The target is a DUF2795 domain-containing protein from Actinomycetes, or possibly one domain of it. Its binding site is a largely helical surface on which a nonpolar patch is bordered by acidic side chains.

Target sequence: MIASWTSVQPFPHVRVELSIVTVTRIEIADAVEDAFDAPPASKEDLLAWATANSARVEVLETLGRLPDTSFRSLRELWAHLSGVPVGD

Starting design, a 63-residue minibinder: GSSSEDEERFRRKLYLFILYIRAYRSLKKRAREKPSPKIEKAIEKMEEILAEEFEELIEEALA

The target's L47, A48, W49, T51, A52, V57 and L60 form the patch, with D34, D37, E44, D45, E58 and E61 around it. The binder meets this surface with two helices. Each variant is made from, and compared with, the best design so far, called the parent. All structures and changes in binding are computational predictions, and none has been checked by experiment.

## Variant 1: L16E/A42I

L16E/A42I is a far poorer predicted binder than the starting design. In the parent, binder L16 rests against target V57 and binder A42 against target A52, but the variant cannot be placed reliably. Glutamate may be unwelcome beside a nonpolar side chain, or isoleucine may crowd a close contact; the two effects are not separated.

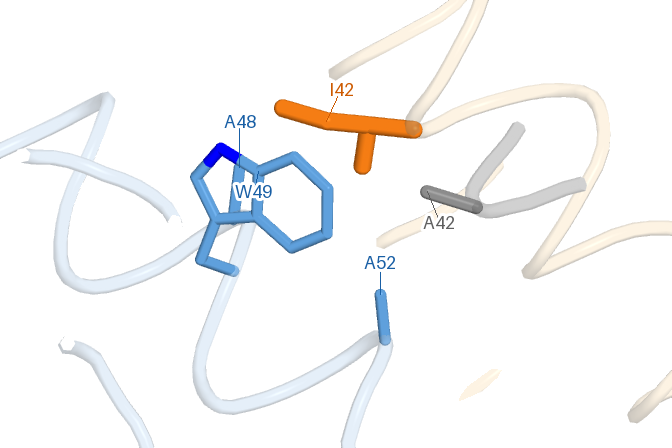
A42I near target A48, W49 and A52, with the old side chain in gray, the new one in orange and target residues in blue. Dashes in these pictures mark polar contacts in a single prediction; the description keeps to bonds found in a majority of the models.

## Variant 2: L27T

With L27T, predicted affinity decreases. Leucine on the binder's first helix covers target A48, and with threonine no dependable binding arrangement emerges. The shorter, more polar side chain probably makes an inferior partner for the alanine methyl group, and L27 stays.

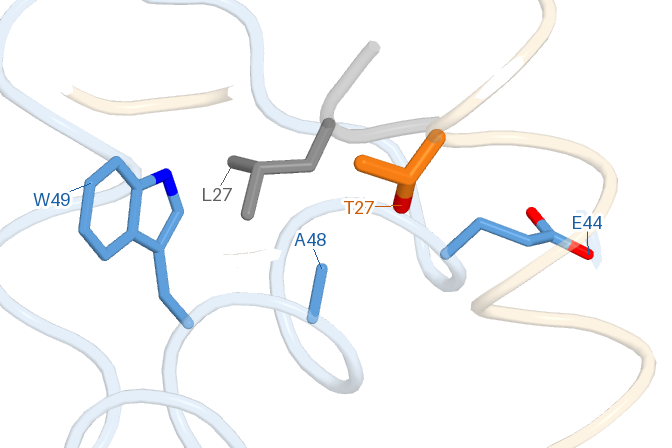
L27T beside target E44, A48 and W49.

## Variant 3: A23K

A23K makes predicted binding much weaker and is discarded. Binder A23 fits against target L47 and A48, whereas the lysine variant has no well-defined position on the target. A long, charged side chain plausibly finds too little room at this nonpolar spot, even with acidic residues nearby.

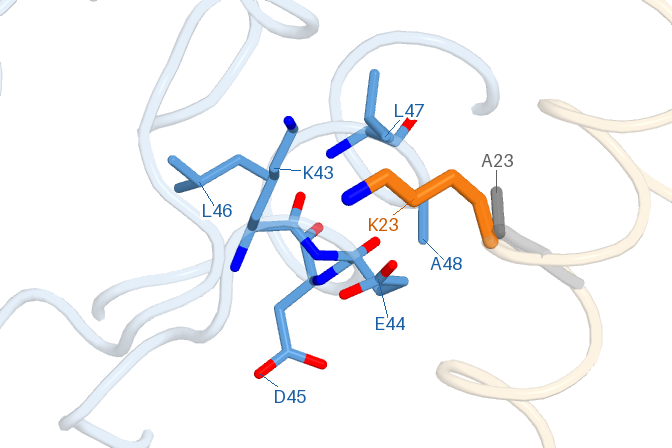
A23K overlaid on the parent's pose, with target residues K43 through A48.

## Variant 4: K29R

K29R comes out ahead in the prediction and becomes the parent. Neither lysine nor arginine at this first-helix position touches the target consistently in this comparison, and the positive charge is conserved. The contacts do not explain the gain.

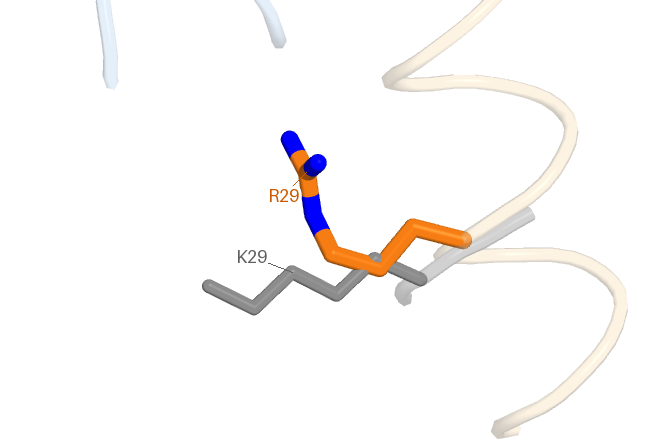
K29R, with no target residue close enough to be drawn.

## Variant 5: R22L/I49V

Predicted affinity is much higher with R22L/I49V, and both mutations are carried forward. Binder R22 forms salt bridges with target E44 and D68 but also lies near the positive charge of target K43. Leucine only grazes E44, so relief of that repulsion may outweigh the lost bridges. On the second helix, V49 settles against target T51, which isoleucine scarcely reached.

Elsewhere, binder L27 and A42 gain contact with target W49, and binder M46 with target A48. Binder I39 loses its packing against W49, and binder K45 its hydrogen bond to target S54. Either mutation could drive this rearrangement.

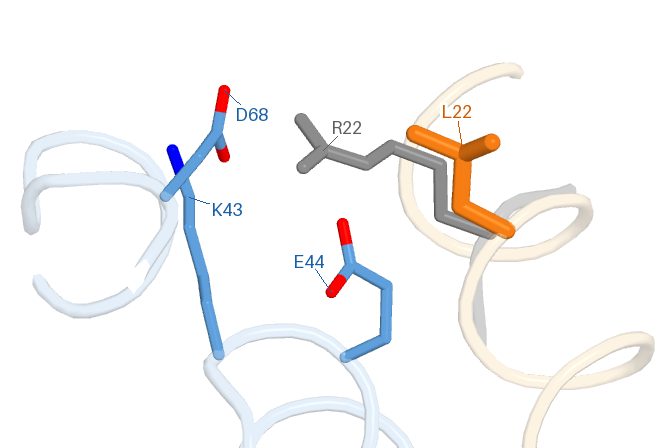
R22L near target K43, E44 and D68.

## Variant 6: L16E/Y20E

L16E/Y20E falls far behind the parent in the prediction. Binder L16 normally lies against target V57 and L60, and binder Y20 against target T51 and L60. With the glutamates, no convincing complex is obtained, probably because carboxylates are costly to bury against this mostly nonpolar surface.

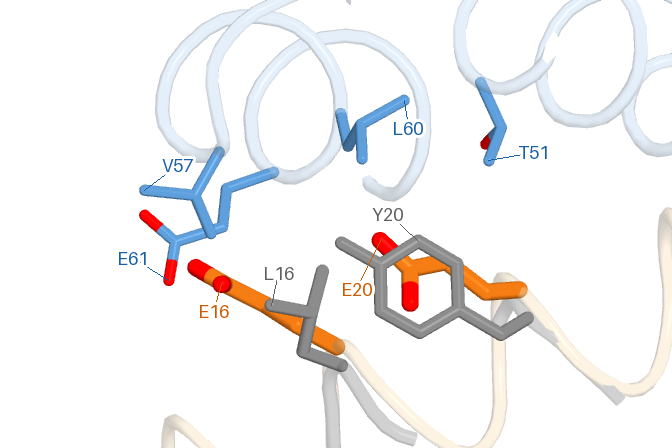
L16E/Y20E overlaid on the parent's pose, with target T51, V57, L60 and E61.

## Variant 7: A23G

A23G is a better predicted binder and replaces the parent. Alanine's packing against target L47 and A48 gives way to glancing contact with these residues and E44. Meanwhile, binder L16, L19 and L22 gain packing against target E61, L60 and E44, respectively. Glycine usually destabilizes a helix, but removing the methyl group here may let neighboring side chains approach the target more closely.

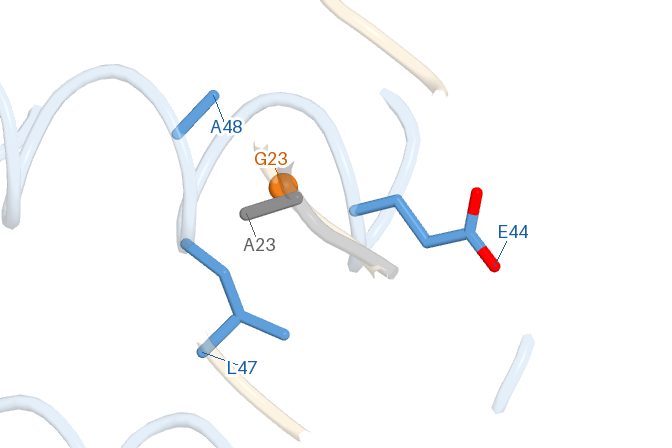
A23G opposite target E44, L47 and A48.

## Variant 8: E59R

E59R leaves predicted affinity about the same and is not retained. Neither side chain at this second-helix position makes lasting contact with the target. Adding positive charge away from the interface seems to offer little, despite the acidity of the site.

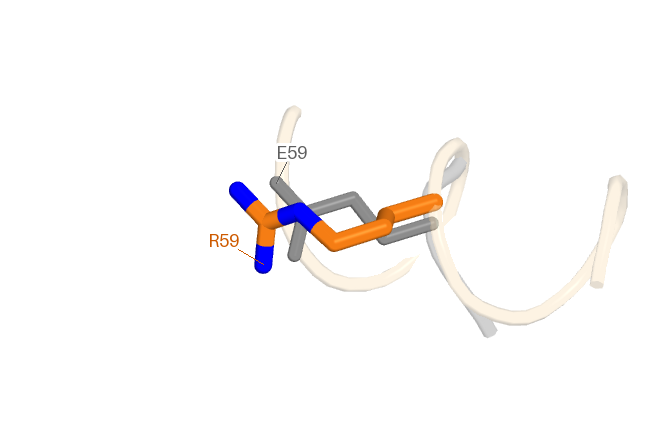
E59R, with no target residue near enough to appear.

## Variant 9: L22M/S26D

Predicted binding is far weaker for L22M/S26D. In the parent, binder L22 and S26 both touch target E44, and the serine hydrogen-bonds to target D45. The variant's placement is uncertain. Aspartate would put a negative charge beside these carboxylates, a likely source of repulsion, although methionine may also contribute.

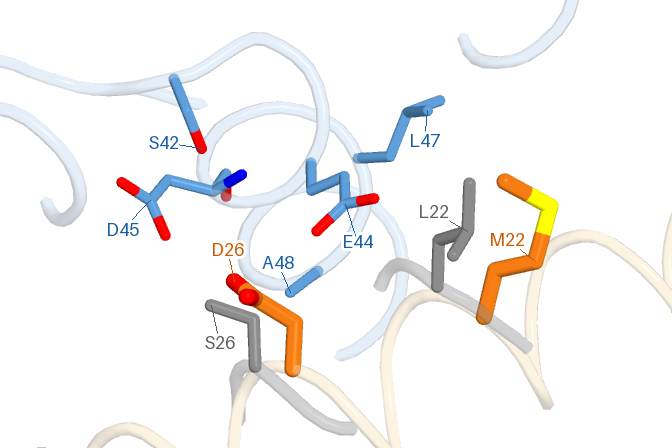
L22M/S26D with target S42, E44, D45, L47 and A48.

## Variant 10: D6R/M46V

With D6R/M46V, predicted affinity increases, and both mutations enter the parent. Binder M46 contacts target A48 and T51, while valine contacts T51 and A52. Position 6 has no persistent target contact before or after. The gain could reflect the altered packing, a more favorable overall charge, or both.

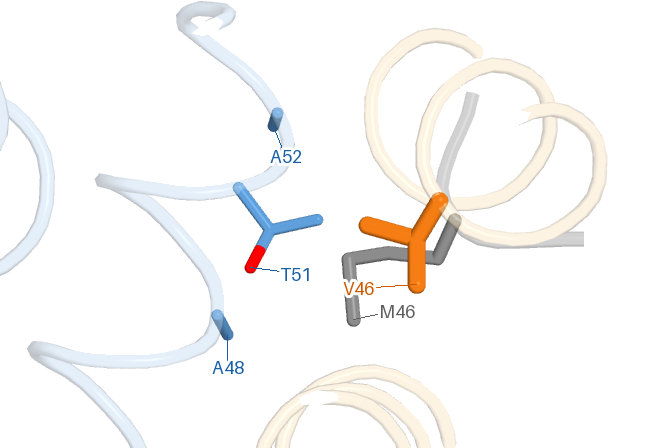
M46V against target A48, T51 and A52.

## Variant 11: R12W/K38L

R12W/K38L is a much poorer predicted binder. Binder R12 forms salt bridges with target E58 and E61, whereas tryptophan merely brushes E61. Binder K38 pairs with target D34 and D37 while lying against W49; leucine keeps only the W49 contact. Binder L19 also loses its packing with target L60, and binder R25 its salt bridge to target E44. Lost charge pairing at both ends of the site is a plausible cause.

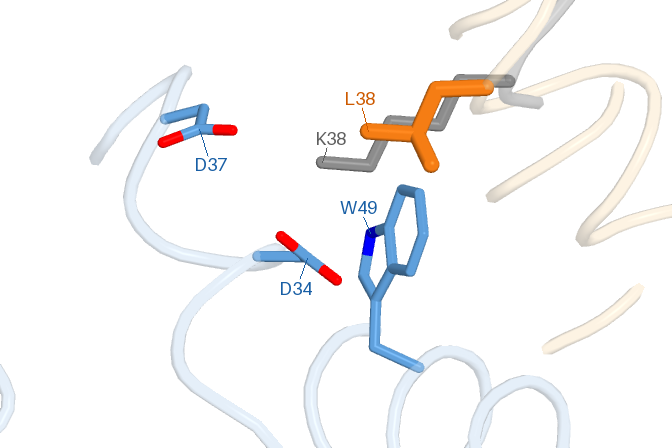
K38L near target D34, D37 and W49.

## Variant 12: V46I

V46I is about level with the parent in the prediction, so valine stays. Isoleucine preserves the contacts with target T51 and A52 and also reaches A48. The position appears to accept either branched side chain, and the extra contact brings no evident benefit.

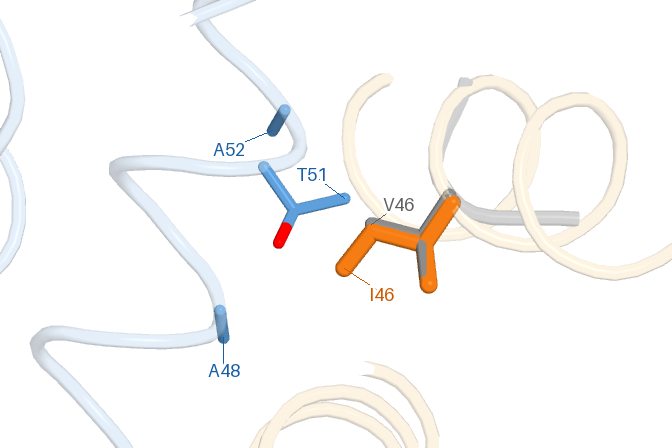
V46I beside target A48, T51 and A52.

## Variant 13: R12M/I39A

Predicted affinity is far lower with R12M/I39A, and the binder has no reliable orientation on the target. Methionine cannot reproduce the salt bridges from binder R12 to target E58 and E61. Binder I39 only skims target W49, which makes the lost charge the likelier cause, but alanine could also loosen the binder's own packing.

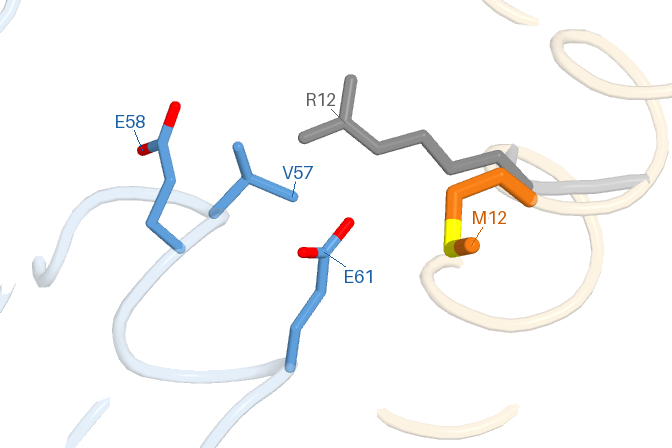
R12M near target V57, E58 and E61.

## Variant 14: R12L/A42I

R12L/A42I comes out far behind in the prediction, with its binding mode unresolved. Leucine removes the charge that pairs with target E58 and E61, while isoleucine adds bulk where binder A42 meets target W49. Either change could account for the loss.

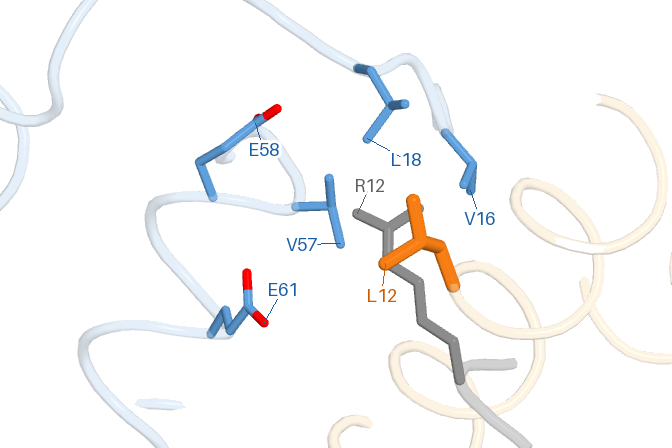
R12L with target V16, L18, V57, E58 and E61.

## Variant 15: L27F/A42V

For L27F/A42V, predicted binding is much weaker. Binder L27 lies against target A48 and W49, and binder A42 meets the same tryptophan from the other helix. No trustworthy complex is found for the variant. Both replacements remain nonpolar but are larger, which suggests crowding around W49.

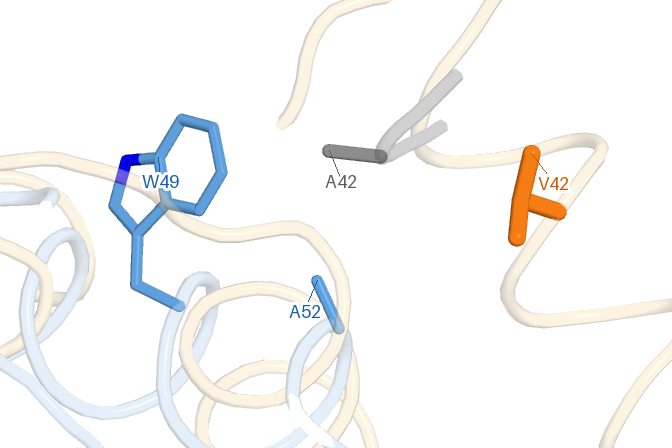
A42V overlaid on the parent's pose, with target W49 and A52.

## Variant 16: R12Q/K45R

R12Q/K45R has lower predicted affinity than the parent. Glutamine gives up the salt bridges to target E58 and E61 without forming a stable replacement, and binder L16 loses contact with E61. Binder R45 retains lysine's packing against target A52 and adds a hydrogen bond to target S54. That bond apparently does not offset the losses around position 12.

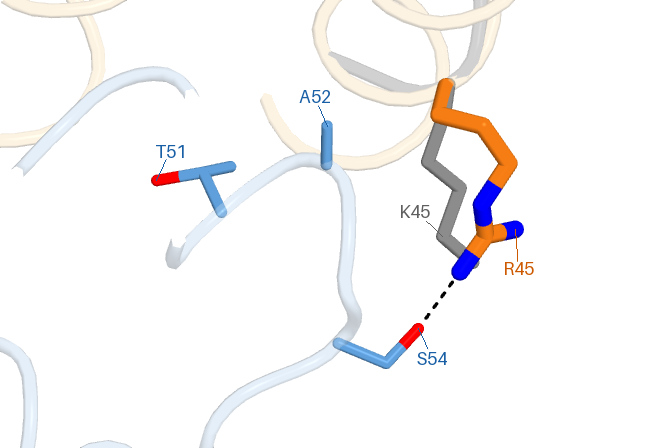
K45R beside target T51, A52 and S54.

## Variant 17: Y15S/S26H

Predicted affinity decreases sharply with Y15S/S26H. Serine loses the marginal contact of binder Y15 with target G64. Histidine at 26 keeps the hydrogen bond to target D45 and packs against E44, D45 and A48, but the binder shifts. Its I39 gains packing with target W49, while its L16 separates from target E61 and its L19 from target L47 and G64. The larger histidine may lever the first helix away, though Y15S cannot be excluded.

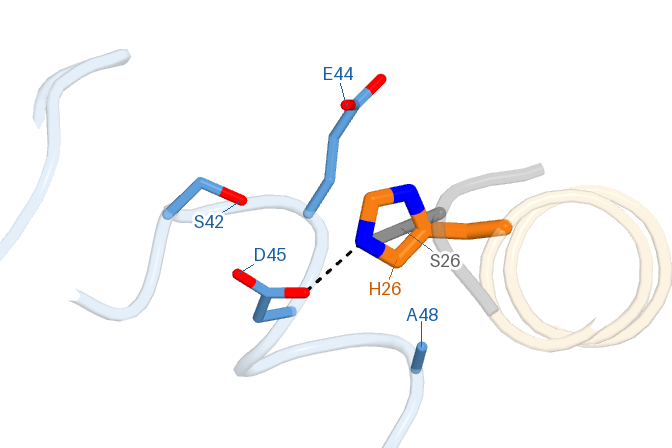
S26H among target S42, E44, D45 and A48.

## Variant 18: G23W/A42F

G23W/A42F is a far poorer predicted binder, and the parent is kept. Binder G23 sits lightly against target E44, L47 and A48, and binder A42 against target W49. With aromatic rings at both positions, no clear bound arrangement remains, probably because the helices can no longer lie close to the target.

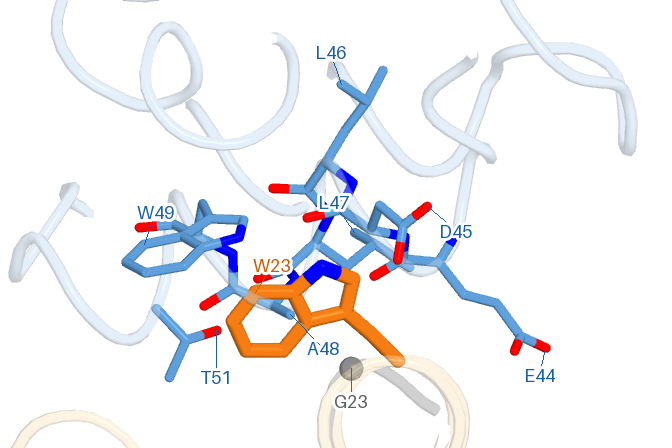
G23W overlaid on the parent's pose, with target E44 through W49 and T51.

## The final design and the target's preferences

The best design is variant 10, which carries D6R/R22L/A23G/K29R/M46V/I49V relative to the start. Its predicted binding is much stronger than that of the starting design, and its interface is modelled with confidence.

Final sequence: GSSSEREERFRRKLYLFILYILGYRSLKRRAREKPSPKIEKAIEKVEEVLAEEFEELIEEALA

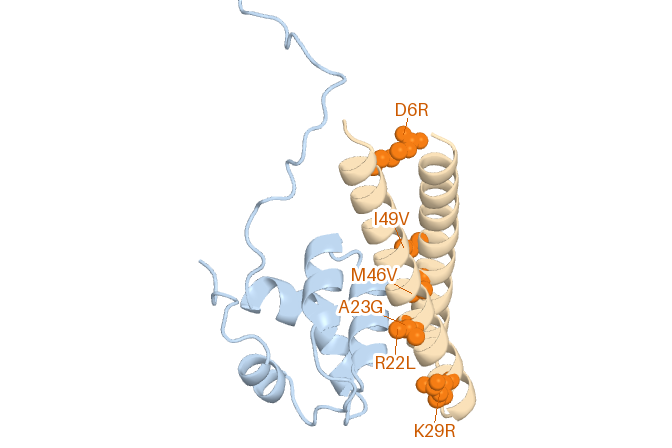
The final complex, with the target in pale blue, the binder in pale orange and side chains that differ from the start as orange spheres.

The predictions favor a closely fitted nonpolar center. On the first helix, binder L16, L19 and Y20 cover target L47, T51, V57 and L60, while binder L27 meets target A48 and W49. On the second, binder A42 touches W49, and binder K45, V46 and V49 cover target T51 and A52. Position 23 does best with glycine, and position 46 accepts valine or isoleucine. Alanine is the safest choice at 42, although larger residues there were only tried alongside other mutations.

Around this center, the predictions favor positive charges and hydrogen-bond donors facing the acidic border. Binder R12 pairs with target E58 and E61, and binder K38 with target D34 and D37. In the final model, binder R25 and R29 both pair with target E44. Binder R30 pairs with target D45 and hydrogen-bonds to the backbone of target A38 and P40, while the small binder S26 also hydrogen-bonds to D45. Position 22, near target K43, is an exception, since the favored design has leucine in place of arginine.

The changes to avoid, inferred mostly from paired mutations, are acidic residues at 16, 20 or 26, loss of positive charge at 12 or 38, a short polar residue at 27, and added bulk at 23, 26, 27 or 42.